User: My target is an ImmA/IrrE family metallo-endopeptidase from Kocuria.

Target sequence: MFDPWEIIHETPQLSVHVTRLEGMAGCTDGRGRIWLDDRLTEIEKRCALTHELLHILRRHDGHQDDAAEAQIREETARVLVPMAALQEHAGEQISLWALAEDLHVTEAVLRDRLNTASAGEWEVLRVA

Starting minibinder: NKIDIKKNPLAAAILFIFIALYIVFKGISEEVPEEVKKKAKKKGYTAEDIKKVYKEAVKFIEAR

Modelled complex:
């Protein structure tokens, strides 16, 4: 299971600051500092931290348009919910809520993964 | 014991992100930097996989 906190601990240039944020779950300066809202659950922090790391990887340093944010959401979902994880649950009759909990992601992240899955990926899941 | 990223997608993702972050902070080079090779080999990655993932990370950083 991907753990963004291990990335933080192994990368001295990165720092995470848990503090009260207004109207957002997380943000970054694009240079190594990440802020996460202190009201987030552990699962929500895992997702938000991964999202902010991907902004840093793309060298985003401020406001991004809707297309750029959608790209980051898709990339976040693919990192946290790999195809192998979906295949392990293929054919199971579980709710989206229960699957998201098993995968340690928010339901929003799981929805992003499923909504951006290719036709080829859906075909693999149907025959698993 | 060496890590085979073809059989371990999690290990592949970790190596990719480690390398991509290195490039973000230190820049792209033609060859895999010695620091990257040393750290990744210490964790058990093979030289072949490090080189492959470095090329992939460069493409990722340059892509839009």
């Amino acid at each position: 299971m991907f753990d963004p906190w291990e990335i933080i601990h192994e990368t001295p240039q990165l720092s995470v600051h848990v503090t009260r944020l207004e109207g957002m779950a997380g943000c970054t300066d694009g240079r190594g500092r990440i802020w996460l809202d202190d009201r987030l659950t552990e699962i929500e922090k895992r997702c938000a931290l991964t999202h902010e790391l991907l902004h840093i990887l793309r060298r985003h340093d401020g406001h991004q348009d809707d297309a750029a944010e959608a790209q980051i959401r898709e990339e976040t979902a693919r990192v946290l919910v790999p195809m192998a994880a979906l295949q392990e649950h293929a054919g199971e009759q579980i709710s989206l809520w229960a699957l998201a909990e098993d995968l340690h992601v928010t339901e929003a992240v799981l929805r992003d993964r499923l909504n951006t899955a290719s036709a080829g990926e859906w075909e693999v899941l149907r025959v698993a | 014991n060496k890590i085979d990223i073809k059989k371990n997608p999690l290990a592949a993702a970790i190596l990719f992100i480690f390398i991509a972050l290195y490039i973000v902070f230190k820049g792209i080079s033609e060859e895999v930097p010695e620091e990257v090779k040393k750290k990744a080999k210490k964790k058990g990655y093979t030289a072949e996989d490090i080189k492959k993932v470095y090329k992939e990370a460069v493409k990722f950083i340059e892509a839009r």

What is the site like?

Expert: It combines a hydrophobic patch, including target F2, I7 and L57, with acidic E6 and E10, basic R58 and R59, and loops around Q13 and R31. All structures and binding effects here are computed predictions, not measurements.

User: Taking the start as the running best, tell me if the replacement F60->M compromises binding.

Expert: Yes, predicted binding is compromised. Binder F60, in helix 3, rests against target L57 and R58. With methionine, the binder cannot be placed reliably, so its contacts offer no explanation. F60 stays.

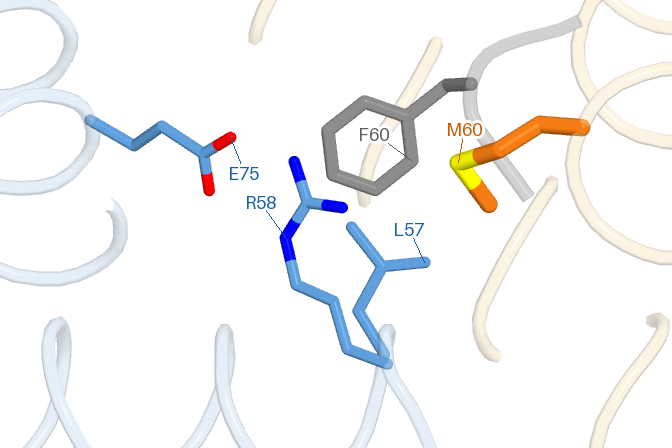
F60->M near target L57, R58 and E75, with the old side chain gray, the new one orange and target residues blue. The close-ups each come from a single predicted structure, whose polar contacts are dashed; the text goes by what most predictions agree on, which may be fewer bonds.

User: Is the I14->F design worse at binding than the running best?

Expert: No, it's predicted to be far better, and becomes the running best. In binder helix 1, isoleucine makes no consistent contact, whereas phenylalanine reaches target F2, E6 and I7. The larger ring probably fills unused space. Binder L10, I17 and F18 also gain contacts, although I61 loses a backbone hydrogen bond to target R59.

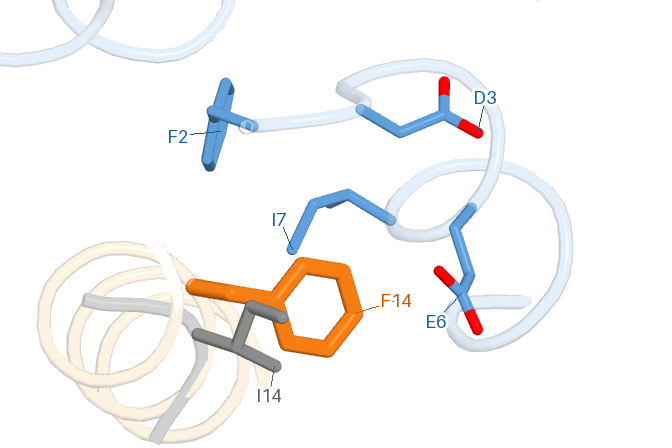
I14->F beside target F2, D3, E6 and I7.

User: What does A13->G do to the strength of the complex?

Expert: Nothing notable is predicted. This helix 1 alanine grazes target F2 and V79, and glycine only F2, suggesting the methyl contributes little. Binder L10 trades target M1, F2 and P82 for E75. A13 stays.

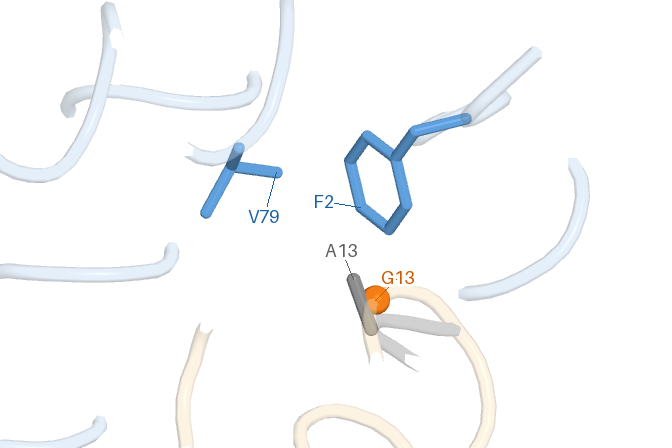
A13->G beside target F2 and V79.

User: Report the expected binding outcome of K43->S relative to the running best.

Expert: Likely impaired, so K43 stays. From binder helix 2, lysine forms salt bridges with target E6 and E10. Serine, short and neutral, loses both, which plausibly explains the drop.

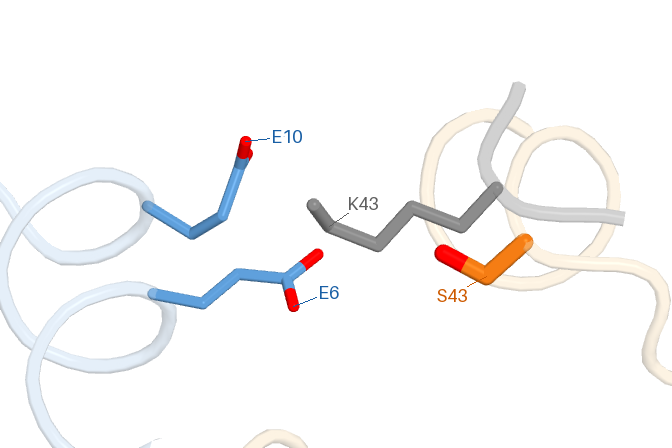
K43->S with target E6 and E10.

User: Is binding impaired by F18->V?

Expert: Yes, in the prediction. The helix 1 ring lies against target E10, while valine touches I7 instead, and binder K39 loses its salt bridge to target E10. The ring may help seat this edge of the interface, and it stays.

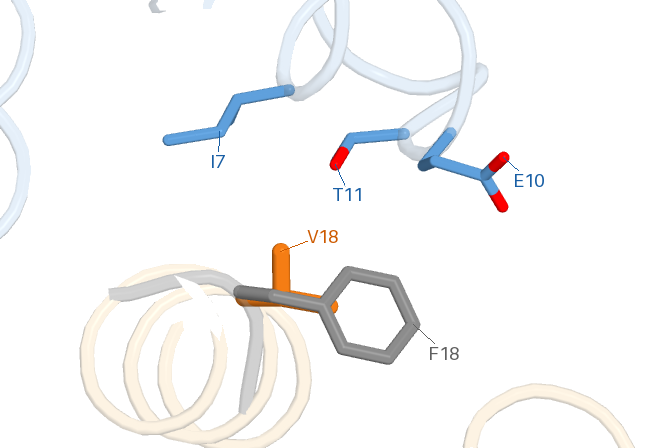
F18->V near target I7, E10 and T11.

User: Is I17->Y a gain or a loss for binding?

Expert: A predicted loss, so I17 stays. This helix 1 isoleucine nestles among target F2, I7, L57 and V79. Tyrosine exchanges I7 for L54 and hydrogen-bonds to target E75. That bond may not repay the cost of bringing a hydroxyl into hydrophobic surroundings.

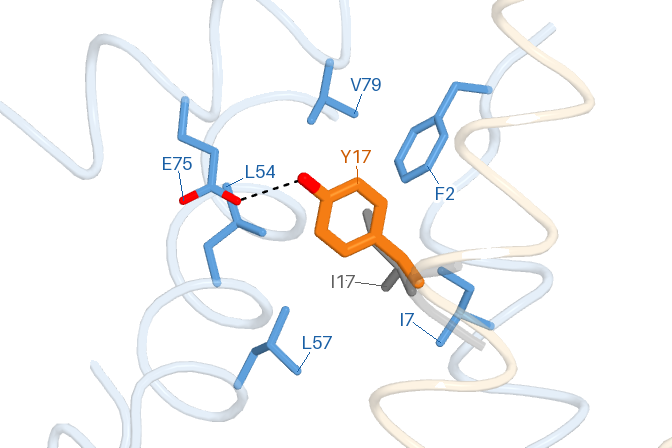
I17->Y among target F2, I7, L54, L57, E75 and V79.

User: Tell me if F25->Y/K43->T/R64->K compromises binding.

Expert: Yes, predicted binding is severely compromised, and none is kept. Beforehand, binder F25 in helix 1 contacts target T11, Q13, L14, R31 and G32, binder K43 pairs with the acidic patch, and terminal R64 hydrogen-bonds to target L57 and R59. Afterward, no trustworthy arrangement emerges, and no single replacement can be blamed.

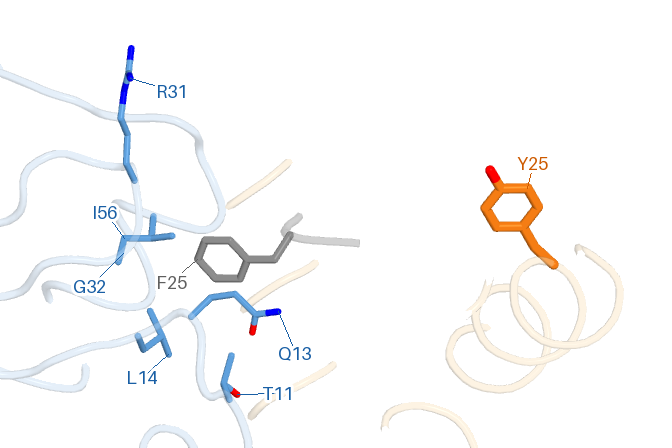
F25->Y, overlaid on the earlier design's pose, with target T11, Q13, L14, R31, G32 and I56.

User: Is the F25->E design worse at binding than the running best?

Expert: Yes, it's predicted to be far worse, and is dropped. Its placement is uncertain, but the loop pocket that holds the ring probably suits a charged carboxylate poorly, despite target R31 nearby.

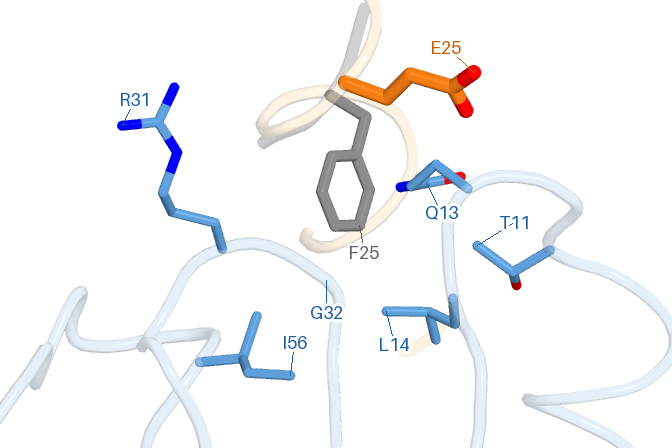
F25->E with target T11, Q13, L14, R31, G32 and I56.

User: What does F25->I do to the strength of the complex?

Expert: It greatly weakens the modeled complex. Isoleucine retains target Q13 and L14 but loses T11, R31 and G32, and binder K39 loses its salt bridge. Hydrophobicity alone seems insufficient: the pocket apparently prefers phenylalanine's reach and flat shape. F25 stays.

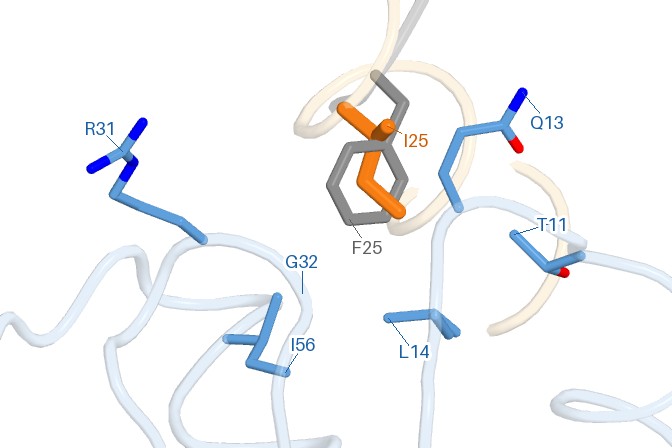
F25->I with target T11, Q13, L14, R31, G32 and I56.

User: Report the expected binding outcome of K26->N.

Expert: Likely improved, and this design becomes the running best. The helix 1 lysine only brushes target Q13, whereas asparagine hydrogen-bonds to it. The shorter amide seems better positioned for this polar partner.

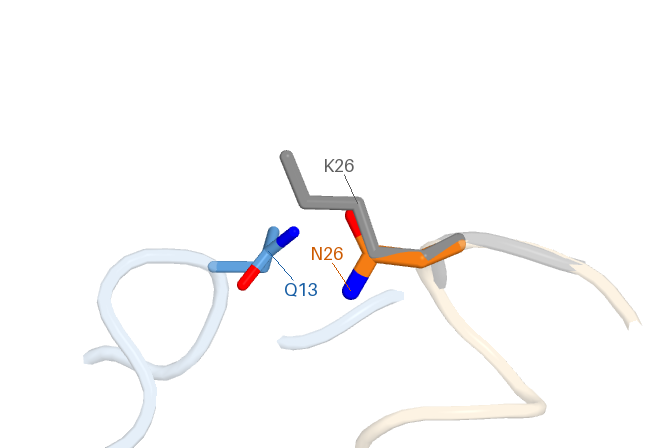
K26->N beside target Q13.

User: Is binding impaired by L10->A/I61->V/R64->Q?

Expert: Not at all; predicted binding is enhanced, and all three carry forward. In helix 1, alanine keeps leucine's contacts with target M1 and F2 but loses P82. In helix 3, position 61 shifts its glancing contact from target L57 to R59. Binder Q64 hydrogen-bonds to target R58 in place of arginine's bonds to L57 and R59, and removes a positive charge beside R59. Binder F25 also gains target I56. Reduced repulsion may help, but no replacement is isolated.

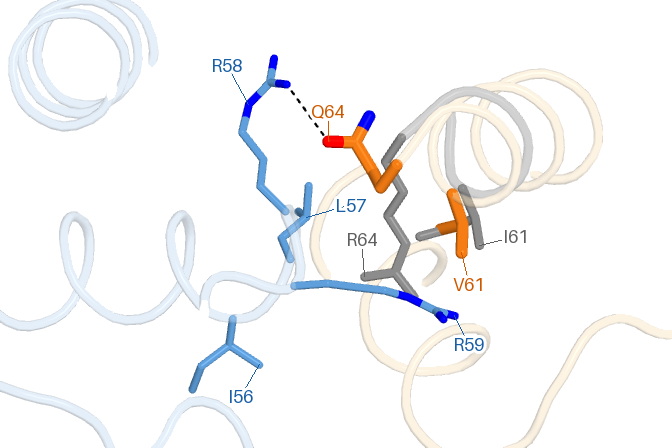
R64->Q and I61->V near target I56, L57, R58 and R59.

User: Is the L21->F design worse at binding than the running best?

Expert: No, they're predicted to be comparable, so L21 stays. This helix 1 leucine touches target I56 and L57, and phenylalanine adds I7, L14 and L53. However, binder F25 loses some packing and N26 its hydrogen bond, perhaps canceling the benefit.

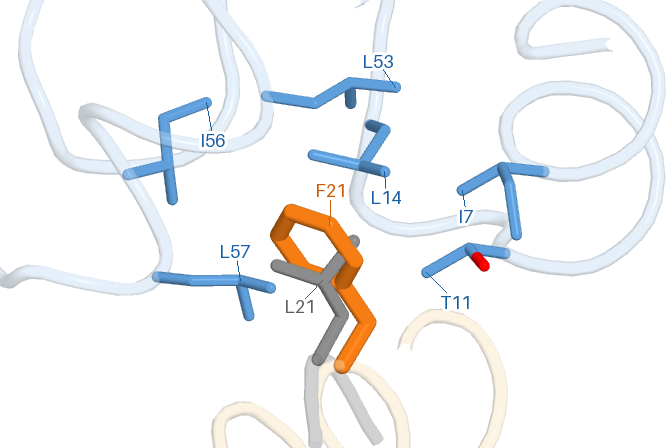
L21->F among target I7, T11, L14, L53, I56 and L57.

User: Is K6->E/P9->E/A10->G a gain or a loss for binding?

Expert: A predicted loss, and none is kept. Binder loop position 6, previously without steady contact, brings negative charge near target E121. In helix 1, E9 keeps proline's contact with target P82 and adds a salt bridge to R113 and a hydrogen bond to the M83 backbone, but also approaches E121. Glycine loses alanine's contacts with target M1 and F2. Repulsion, lost packing or a more flexible helix could each contribute.

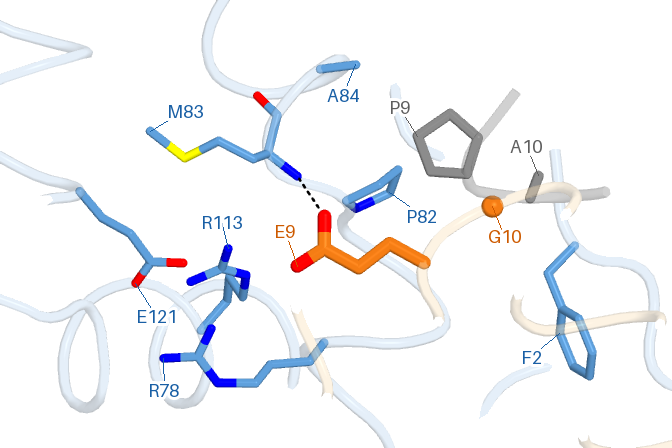
P9->E and A10->G near target F2, P82, M83, R113 and E121.

User: Tell me if I17->F compromises binding.

Expert: No, predicted binding is about the same, and I17 stays. Phenylalanine keeps isoleucine's partners and adds target L53 and L54, while binder F14, A20 and F25 lose contacts. Since a ring is tolerated, tyrosine's problem was probably its hydroxyl.

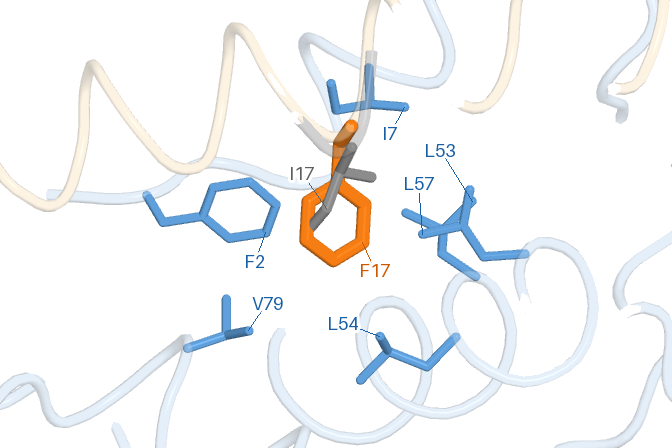
I17->F among target F2, I7, L53, L54, L57 and V79.

User: Is the K43->R design worse at binding than the running best?

Expert: No, their predictions are comparable, so K43 stays. Arginine preserves the salt bridges to target E6 and E10. Together with serine's result, this suggests that reach and positive charge matter here.

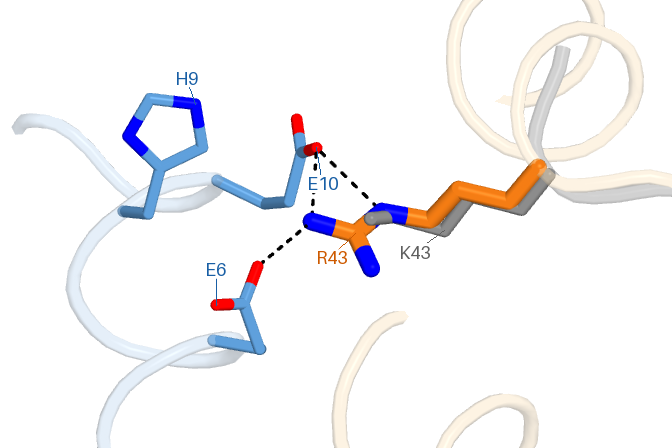
K43->R with target E6, H9 and E10.

User: What does F14->Y/K38->E/F60->E do to the strength of the complex?

Expert: Nothing notable is expected, and none carries forward. Tyrosine keeps the ring's contacts with target F2, E6 and I7. Position 38, in helix 2, has no lasting contact either way. Binder E60 gives up target L57 but forms a salt bridge with R58, while binder K43 loses target E10. Gains and losses may offset each other.

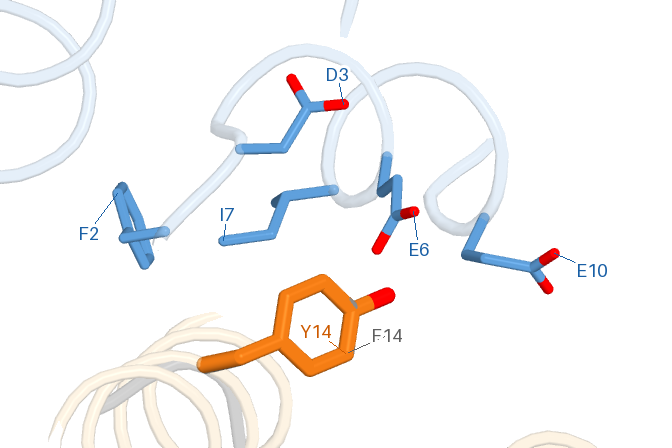
F14->Y beside target F2, D3, E6, I7 and E10.

User: Which design is best overall?

Expert: The one carrying L10->A/I14->F/K26->N/I61->V/R64->Q, predicted to bind far better than the start, with a confidently modeled interface.

Its sequence: NKIDIKKNPAAAAFLFIFIALYIVFNGISEEVPEEVKKKAKKKGYTAEDIKKVYKEAVKFVEAQ

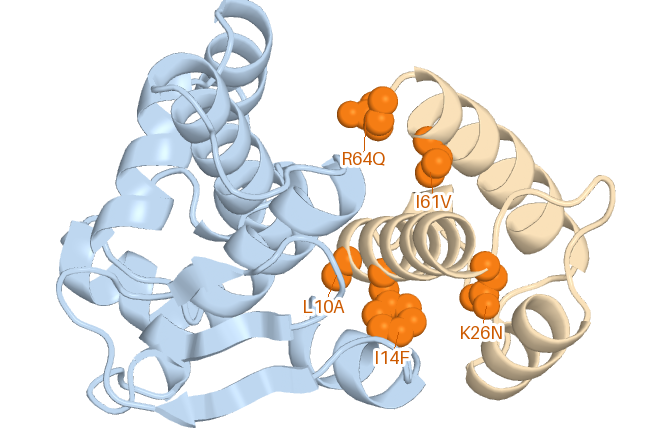
The final complex, with the target pale blue, the binder pale orange and side chains that differ from the start as orange spheres.

User: What does this target want from a binder?

Expert: The predictions favor a hydrophobic face on helix 1: an aromatic ring at 14 against target F2 and I7, nonpolar side chains at 17 and 21 against target L57, and phenylalanine at 18 and especially 25. Around that face, they favor asparagine at 26 for target Q13 and a long, positive side chain at 43 for target E6 and E10. Near target R58 and R59, phenylalanine suits position 60, while glutamate there and neutral glutamine at 64 are supported only in combinations.

They disfavor tyrosine at 17, valine at 18, isoleucine or glutamate at 25, serine at 43, methionine at 60, and possibly acidic residues near target E121.